# Shaping an antibody Fv against Lactobacillales Ribonuclease P

A tyrosine at the end of a helix marked the binding site on this target, Ribonuclease P from Lactobacillales (possibly a single domain of it). In the starting model, the antibody touched this residue through both nonpolar packing and a hydrogen bond.

Target sequence: MFSQINHYLLYQGLKYVKPEKSGTEADAMRAFKAQGQAARAEMRNLSKALSQDLPGFKMDRVSNWANQAQIGRPHFWTYFHAIDDNYDEVGFAIRLYGQQDDFGISVEVSFIERKKSDETLAKQAKVLDVPITEPLYYWVQENGESHREEGTESNRQKLLEELADGNIRKVLVKKDIPMTETMTIQELVPKLLEAFRDLFPYYEATKK

Starting Fv: VH: QITLKESGPTLVKPTQTLTLTCTFSGFDLSEWYDIVSWIRQPPGKALEWLASIWFDGRKIYNPSLKSRLTVTKDTSKNQVVLTMTNMDPVDTATYYCARGVVLFIEYWGQGTLVTVSS VL: DIQMTQSPSSLSTSVGDRVTITCRASQDLFYFLAWYQQKPGKAPKLLIYDAKKLQSGVASRFSGSGSGTDFTFTISSLQPEDVATYFCQQAKRRLLTFGQGTKLEIK

Here is the predicted structure of the unmutated complex.
């Protein structure tokens, strides 16, 4: 059941003001915070359930319900690293995407942006050494902007050239798993595990 | 304190376009958390939501009336404007503007009765 | 669209009586429901949000309960100033919908 996540998706970009400073908005701000915290708890429960079926991996903290500027952030994420890895290493992530009633979890071979090194980026780029087919896709950062490239051999070759030319530095591999508010964790975790299996060759390439 | 006041014509002929303005005080529409809604109530009947404009400019319309409705905001005048085309006698109602942060509504204007008749 | 059905449509009781009004939703709202009071000729006033939380400044004789599709609004001891129409609103979806209202009168 993901009703709190589905509801909280309405409030992407909404600024939280503490009730004691918001005057007549205090009750609404209490409701907003409670909804963000409840949505985060649902993501945490999903992440914990998933983690129990990923032996050899440690789960990081789920992202906060609001950012440093107190802006609501309903696209929660959770990173998973091999038990012996440092947090600057390539791992997996699950990340919420979409909007109310049209949302899901992306599974990624990825790294924590603020922990990365140049070596992290070099290892991450090795996902391009593995042949790809849809529905897997690339998430590519070019000139500070991120965009989707479909998981095709044509795009893989194009991205290899762009990497060699220095036009890109960051390439993730992802798979999207749609979800609904009535879906159970027991229904969703097997689908996420399948995505982890599909992405595992890309993760392994980053370790070589 | 937050106040909202609806203004516009109180009598409209069938087929004409209704334009209503909601003027706000006590908050700035450029703030990052306000949702402003237009809601009408025919005499003795239930409230009917018409449209909302969110803090980030998103506009949401009642699907049954969508082709007839436009909502806009003018942050420099602290106003939200509703336009409703092809008015009909069944559209006779008190029209409220209303403001909340989440989907429940803390502040309502006093309402303006719009009568549609020949 | 989420339809809201209230009962009863009207109610006449005595000062001091316990008043109960129900609201049924066509879809599971979880707890995303609000209750409003509307006195004759006035704009609605929010009383209860998230099914059971009392808005600041609202008298403690008002309460709400329920979750999912069935919700209840209660006035523990009716006062003369409580003569009004009461209605529910689903707060789950951005396409807002309201109950038809319950007109409350004193005998």
């Amino acid at each position: 059941m993901f009703s709190q996540i589905n509801h909280y998706l309405l409030y992407q970009g909404l600024k939280y003001v503490k009730p004691e400073k918001s005057g007549t908005e205090a009750d609404a701000m209490r409701a907003f915070k409670a909804q963000g915290q409840a949505a985060r708890a649902e993501m945490r429960n999903l992440s914990k359930a998933l983690s129990q079926d990923l032996p050899g991996f440690k789960m990081d903290r789920v992202s906060n319900w609001a950012n440093q500027a107190q802006i609501g952030r309903p696209h929660f994420w959770t990173y998973f690293h091999a038990i012996d890895d440092n947090y600057d290493e390539v791992g997996f992530a699950i990340r919420l995407y979409g909007q109310q009633d049209d949302f899901g979890i992306s599974v990624e071979v990825s790294f924590i942006e603020r922990k990365k090194s140049d070596e992290t980026l070099a290892k991450q780029a090795k996902v391009l050494d593995v042949p790809i087919t849809e529905p897997l896709y690339y998430w590519v950062q070019e000139n500070g902007e991120s965009h989707r490239e479909e998981g095709t051999e044509s795009n893989r070759q194009k991205l290899l050239e762009e990497l060699a030319d220095g036009n890109i530095r960051k390439v993730l591999v992802k798979k999207d798993i749609p979800m609904t508010e009535t879906m159970t964790i027991q229904e969703l975790v097997p689908k996420l595990l399948e995505a982890f299996r599909d992405l595992f060759p890309y993760y392994e390439a980053t370790k070589k | 304190q937050i106040t909202l006041k609806e203004s516009g014509p109180t009598l409209v002929k069938p087929t004409q376009t209704l334009t209503l303005t909601c003027t706000f005080s006590g908050f700035d529409l450029s703030e990052w958390y306000d949702i402003v809604s237009w809601i009408r109530q025919p005499p003795g009947k239930a409230l009917e939501w018409l449209a909302s404009i969110w803090f980030d400019g998103r506009k949401i319309y009642n699907p049954s009336l969508k082709s007839r409705l436009t909502v806009t905001k003018d942050t420099s005048k602290n106003q939200v404007v509703l336009t409703m085309t092809n008015m009909d006698p069944v559209d006779t109602a008190t029209y409220y503007c209303a403001r909340g942060v989440v989907l429940f509504i803390e502040y309502w204007g006093q309402g303006t009765l719009v009568t549609v008749s020949s | 669209d989420i339809q809201m059905t209230q009962s009863p449509s009207s109610l006449s009781t005595s000062v001091g009586d316990r008043v109960t009004i129900t609201c049924r939703a066509s879809q599971d709202l979880f707890y995303f429901l609000a209750w409003y009071q509307q006195k004759p000729g006035k704009a609605p006033k929010l009383l209860i949000y998230d099914a059971k939380k009392l808005q600041s400044g609202v008298a403690s004789r008002f309460s709400g309960s329920g979750s999912g599709t069935d919700f209840t609004f209660t006035i523990s001891s009716l006062q003369p100033e409580d003569v009004a129409t009461y209605f529910c609103q689903q707060a789950k979806r951005r396409l807002l919908t309201f109950g038809q209202g319950t007109k409350l009168e004193i005998k």

All structures and binding effects described here came from computation, and none was measured. Numbering runs sequentially along each chain and follows no antibody scheme. Binder residues carry a VH or VL label, and unlabelled residues, such as that tyrosine, Y11, belong to the target. In each round, a script made substitutions in the best design so far, called the parent sequence, and the variant was compared with it.

## VH CDR3 and its VL neighbours

In round 1, VH V101F/V102G in CDR3 greatly underperformed in silico. VH V101 had nestled among L14, E25, A28 and M29, while VH V102 lay against Y11 and target F32. The variant could not be placed reliably on the target. Phenylalanine may have crowded the first position while glycine left a gap at the second, but their effects were not separated.

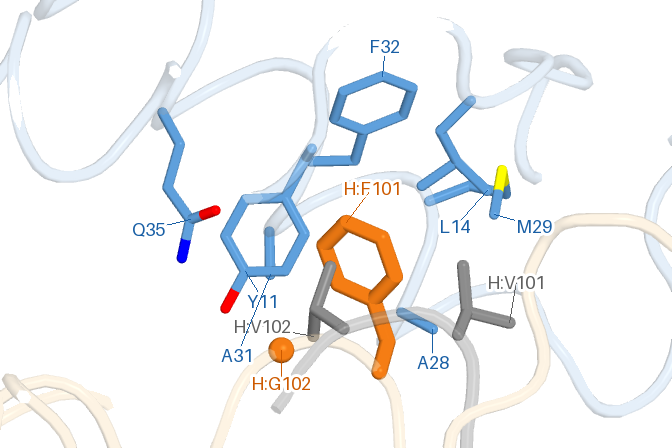
VH V101F/V102G near target Y11, L14, A28, M29, A31, F32 and Q35, with old side chains in gray, new ones in orange and target residues in blue. Dashes in these pictures mark polar contacts in a single prediction; the description keeps to bonds found in a majority of the models.

Round 2 combined VH L103F/VL R94E, one in each CDR3, and predicted binding was sharply reduced. Both original residues had rested on L10, and the backbone of VH L103 had hydrogen-bonded to Y11. No dependable model of the new complex emerged, so a poor fit of the rigid ring and a penalty for reversing the charge remained only possibilities.

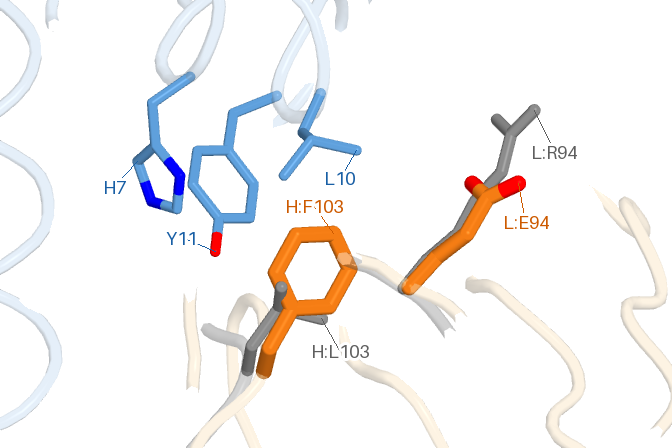
VH L103F/VL R94E, superimposed on the parent's pose, with target H7, L10 and Y11.

The CDR3 pair of round 3, VH Y107S/VL R93Y, was predicted to be damaging. VH Y107 had touched T24 and hydrogen-bonded to it, whereas the shorter serine made no lasting contact. VL Y93 still met Q100 and formed a hydrogen bond with D101, but it lacked the arginine's salt bridges to D101 and E181. Elsewhere, VH W32 let go of K15 and I71, and VH D34 came near the similarly charged E25. Any of these changes could have contributed.

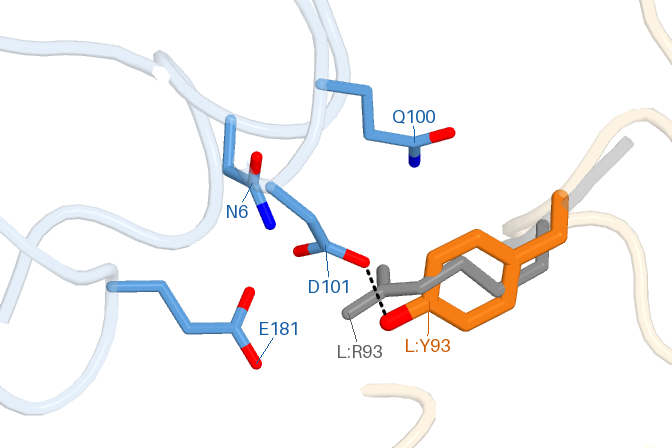
VL R93Y beside target N6, Q100, D101 and E181.

Round 4 tested VH V102Y/Y107S, which underperformed in silico by a wide margin. It replaced the valine next to Y11 and target F32 along with the tyrosine at T24, and the binding geometry became uncertain. Because VH Y107S had still allowed a defined complex in round 3, suspicion fell on the bulk of VH Y102, although that substitution was never tested alone.

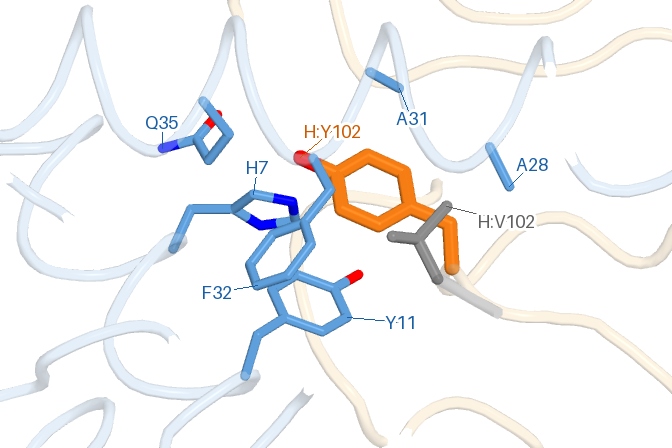
VH V102Y among target H7, Y11, A28, A31, F32 and Q35.

With VH R99K/VL D50M in round 5, predicted binding was again greatly reduced. VH R99 in CDR3 had formed a salt bridge with E25, while VL D50 in CDR2 had only grazed A31 and Q35. Lysine kept the charge but lacked arginine's reach and its broad hydrogen-bonding group, which may have mattered. Without a trustworthy structure, the methionine could not be ruled out. The starting Fv remained the parent sequence.

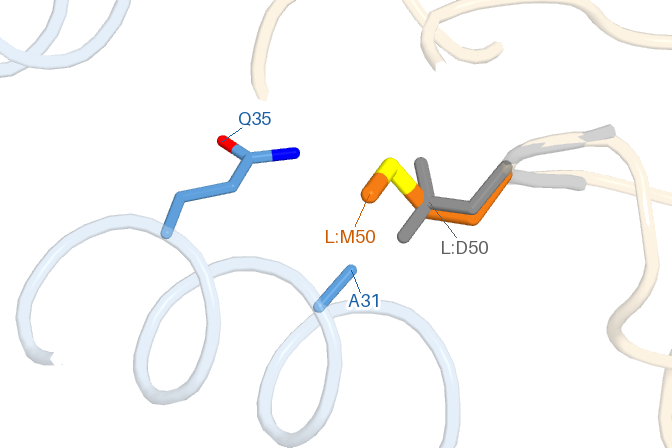
VL D50M, overlaid on the parent's pose, next to target A31 and Q35.

## The CDR1 loops and the target's N-terminal segment

Round 6 introduced VL F30S/K92S, in CDR1 and CDR3, and the variant outperformed the parent sequence in silico. VL F30 had merely brushed S3, whereas serine hydrogen-bonded to Q4. VL S92 gave up the lysine's salt bridge with E181 but kept the backbone hydrogen bonds to H7 and Q100, which needed no long side chain. Packing also appeared between VH E106 and A28 and between VL R93 and D101, while VL R94 left L10. Trading an underused ring for a polar contact plausibly helped, though neither serine was examined separately. Both were carried forward.

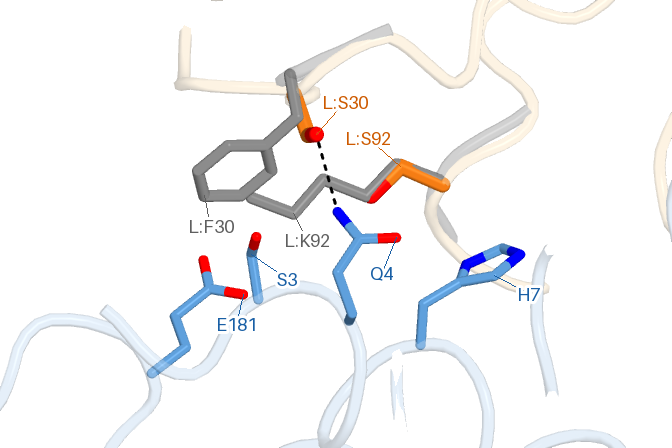
VL F30S/K92S with target S3, Q4, H7 and E181.

In round 7, VH Y33G/L103V, in CDR1 and CDR3, was predicted to be severely damaging. The tyrosine had covered V17 and M29, and glycine managed only a faint contact with L14. VH V103 lay against H7, without the leucine's packing on L10 or its backbone hydrogen bond to Y11. Although VH V102 picked up L10, VH W54 lost both L10 and Y11, VH W32 lost its backbone bond with K15, and VH E106 approached the like charge of E25. The smaller side chains appeared to unsettle much of the VH surface.

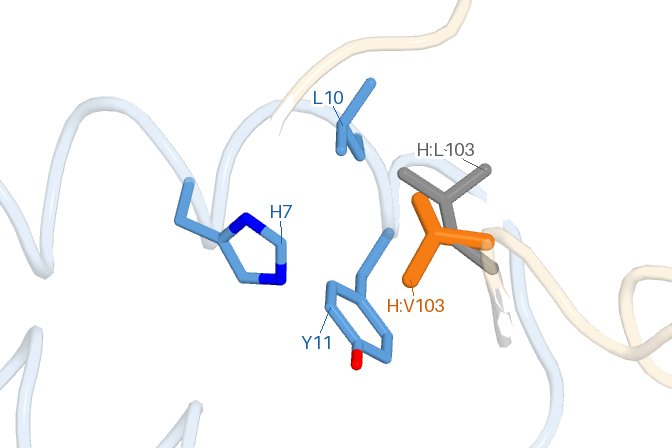
VH L103V beside target H7, L10 and Y11.

Round 8 made a single CDR1 substitution, VL F32T, and predicted binding was strongly reduced. The phenylalanine had spanned Q4, H7 and Q35, linking two helical stretches of the target. The threonine variant gave no convincing bound arrangement. A broad, flat ring can lie against histidine and glutamine side chains, and a short, branched one probably could not cover the same area.

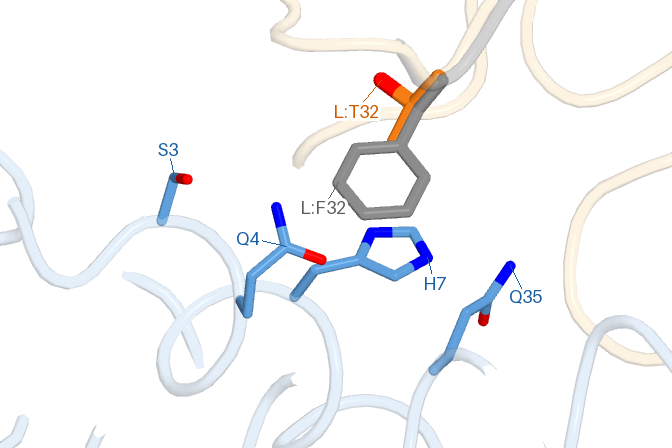
VL F32T, placed on the parent's pose, with target S3, Q4, H7 and Q35.

At the adjacent position, VL Y31R in round 9 was predicted to be tolerated, with no clear gain. Arginine preserved the hydrogen bond to Q4 without the tyrosine's packing, and VH E106 lost touch with A28. This suggested that the ring was dispensable here. The parent sequence kept its tyrosine.

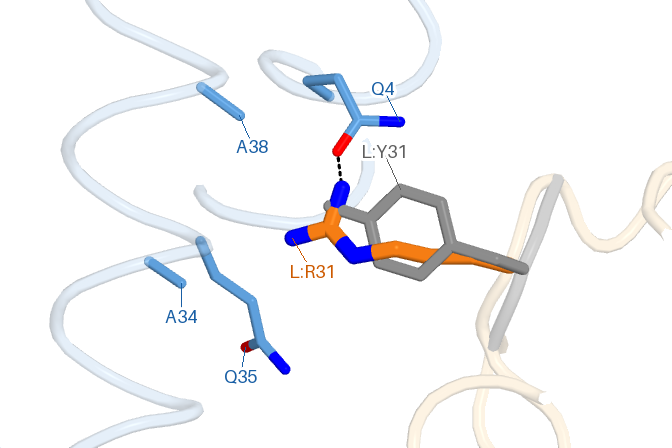
VL Y31R near target Q4, A34, Q35 and A38.

Round 10 brought VH W32S to CDR1, and predicted binding was improved. The tryptophan had leaned on K15 and shared a backbone-to-backbone hydrogen bond with it, while serine had no persistent target contact. VH Y33 took over the packing against K15, but VH R99 lost its packing with E25, as did VL R93 with D101. The contacts did not readily explain the gain. VH W32S joined the parent sequence.

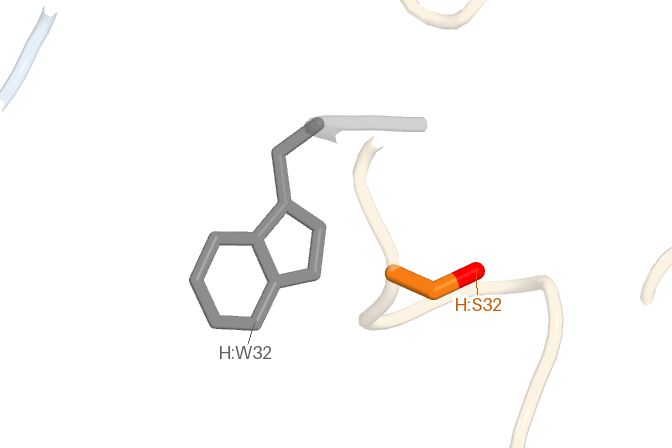
VH W32S, with the old binder superimposed on the new pose and no target residue near enough to draw.

## The VL surface from Q4 to D27

VL Y31Q/Q55Y, in CDR1 and CDR2, was predicted to be advantageous in round 11. VL Q31 maintained the hydrogen bond to Q4, as tyrosine and arginine had. VL Y55 sat against D27 like the glutamine before it, and VH V102 lost contact with target F32. The ring may have offered D27 a broader surface, but the contacts revealed no clear cause, and neither substitution could be credited alone. Both entered the parent sequence.

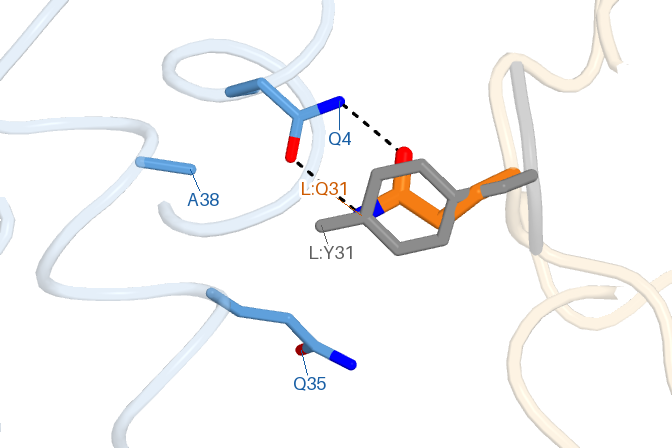
VL Y31Q with target Q4, Q35 and A38.

Round 12 altered the same two loops with VL D28G/S56F and left predicted binding essentially unchanged. VL position 28 only skimmed E181, whether as aspartate or glycine. VL F56 lost the serine's side-chain hydrogen bond to D27 but retained the backbone one, which may explain why so different a residue was accommodated. The pair was not kept.

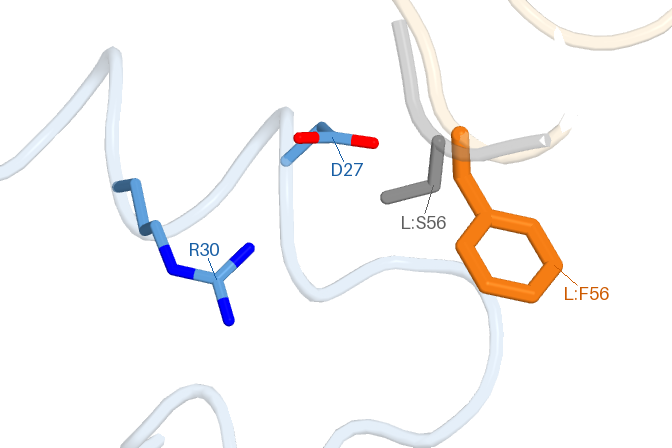
VL S56F beside target D27 and R30.

The framework substitution VL Y49F, in round 13, performed about as well as the parent sequence in silico. Removing the hydroxyl eliminated a hydrogen bond to D27, while the ring stayed against D27 and A31. That bond therefore seemed to add little, perhaps because water could replace it. The tyrosine was retained.

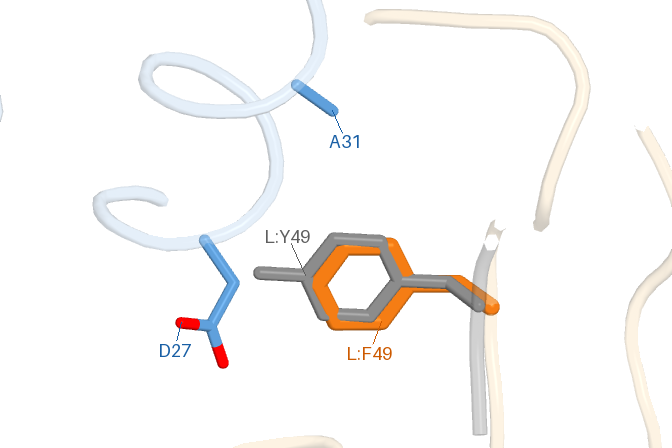
VL Y49F against target D27 and A31.

## VH CDR2 and the acidic patch facing VL CDR3

In round 14, VH F55M/VL R93Q heavily underperformed in silico. VH F55 had lain across G13 and L14 in a target loop, where the flexible methionine found no stable contact. VL R93 had packed against Q100 and D101 and formed salt bridges with D101 and E181, whereas neutral glutamine scarcely reached Q100 and D101. The hydrogen bond from VL S30 to Q4 also disappeared. Weakening two separate patches probably accounted for the size of the drop, with the share of each unknown.

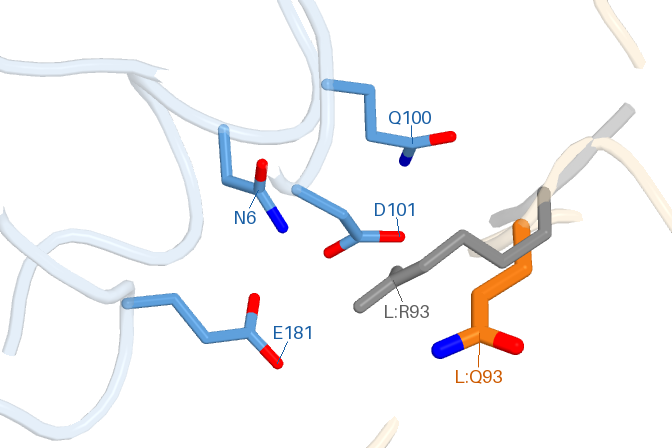
VL R93Q near target N6, Q100, D101 and E181.

Round 15 placed VH W54N/F55H in CDR2, and predicted binding was reduced. The tryptophan had covered L10 and Y11, but asparagine made no consistent contact. Histidine only lightly touched G13 and L14, and VH R58 lost its hydrogen bond to the L10 backbone. Smaller, more polar side chains seemed ill suited to this largely nonpolar surface, and the parent sequence stood.

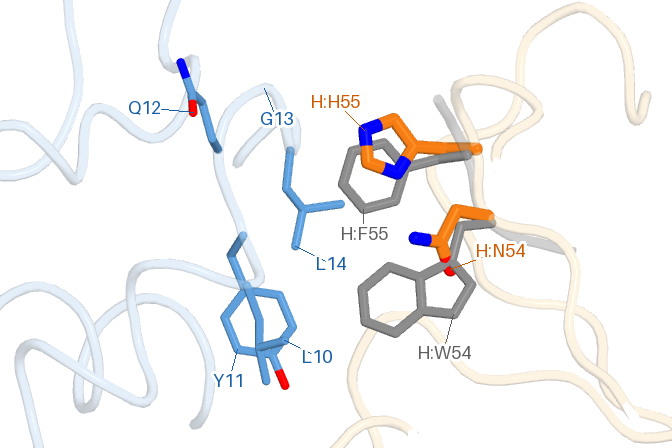
VH W54N/F55H along target L10, Y11, Q12, G13 and L14.

## The whole interface

The best design came from round 11 and carried VH W32S with VL F30S/Y31Q/Q55Y/K92S. It far outperformed the starting Fv in silico, and its interface was modelled with confidence.

Final Fv: VH: QITLKESGPTLVKPTQTLTLTCTFSGFDLSESYDIVSWIRQPPGKALEWLASIWFDGRKIYNPSLKSRLTVTKDTSKNQVVLTMTNMDPVDTATYYCARGVVLFIEYWGQGTLVTVSS VL: DIQMTQSPSSLSTSVGDRVTITCRASQDLSQFLAWYQQKPGKAPKLLIYDAKKLYSGVASRFSGSGSGTDFTFTISSLQPEDVATYFCQQASRRLLTFGQGTKLEIK

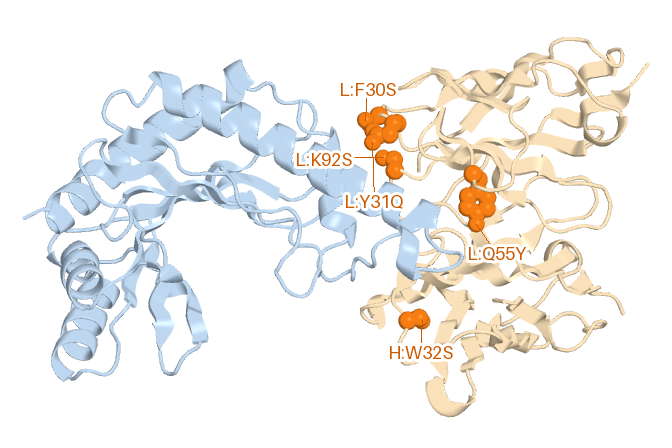
The final complex, with the target in pale blue, the binder in pale orange and side chains that differ from the start as orange spheres.

The predictions favored a nonpolar core around target L10, Y11 and L14, with aliphatic side chains at VH V101, V102 and L103 and large aromatic ones at VH Y33, W54 and F55. They also favored keeping VH R99 opposite E25, VL R93 opposite D101 and E181, and VH Y107 within hydrogen-bonding reach of T24. All of that evidence came from paired substitutions. The clearest individual preference was for the ring of VL F32 against Q4, H7 and Q35.

The edges allowed more freedom. The favored design had serine at VH 32 and VL 92, polar hydrogen-bonding residues at VL 30 and 31 facing Q4, and rings at VL 49 and 55 beside D27. The side-chain hydrogen bond to D27 from either VL 49 or VL 56 appeared optional. The predictions argued against enlarging or stripping the aliphatic residues of VH CDR3, replacing the core aromatics with smaller or more polar residues, and giving up the arginines that faced the target's acidic side chains.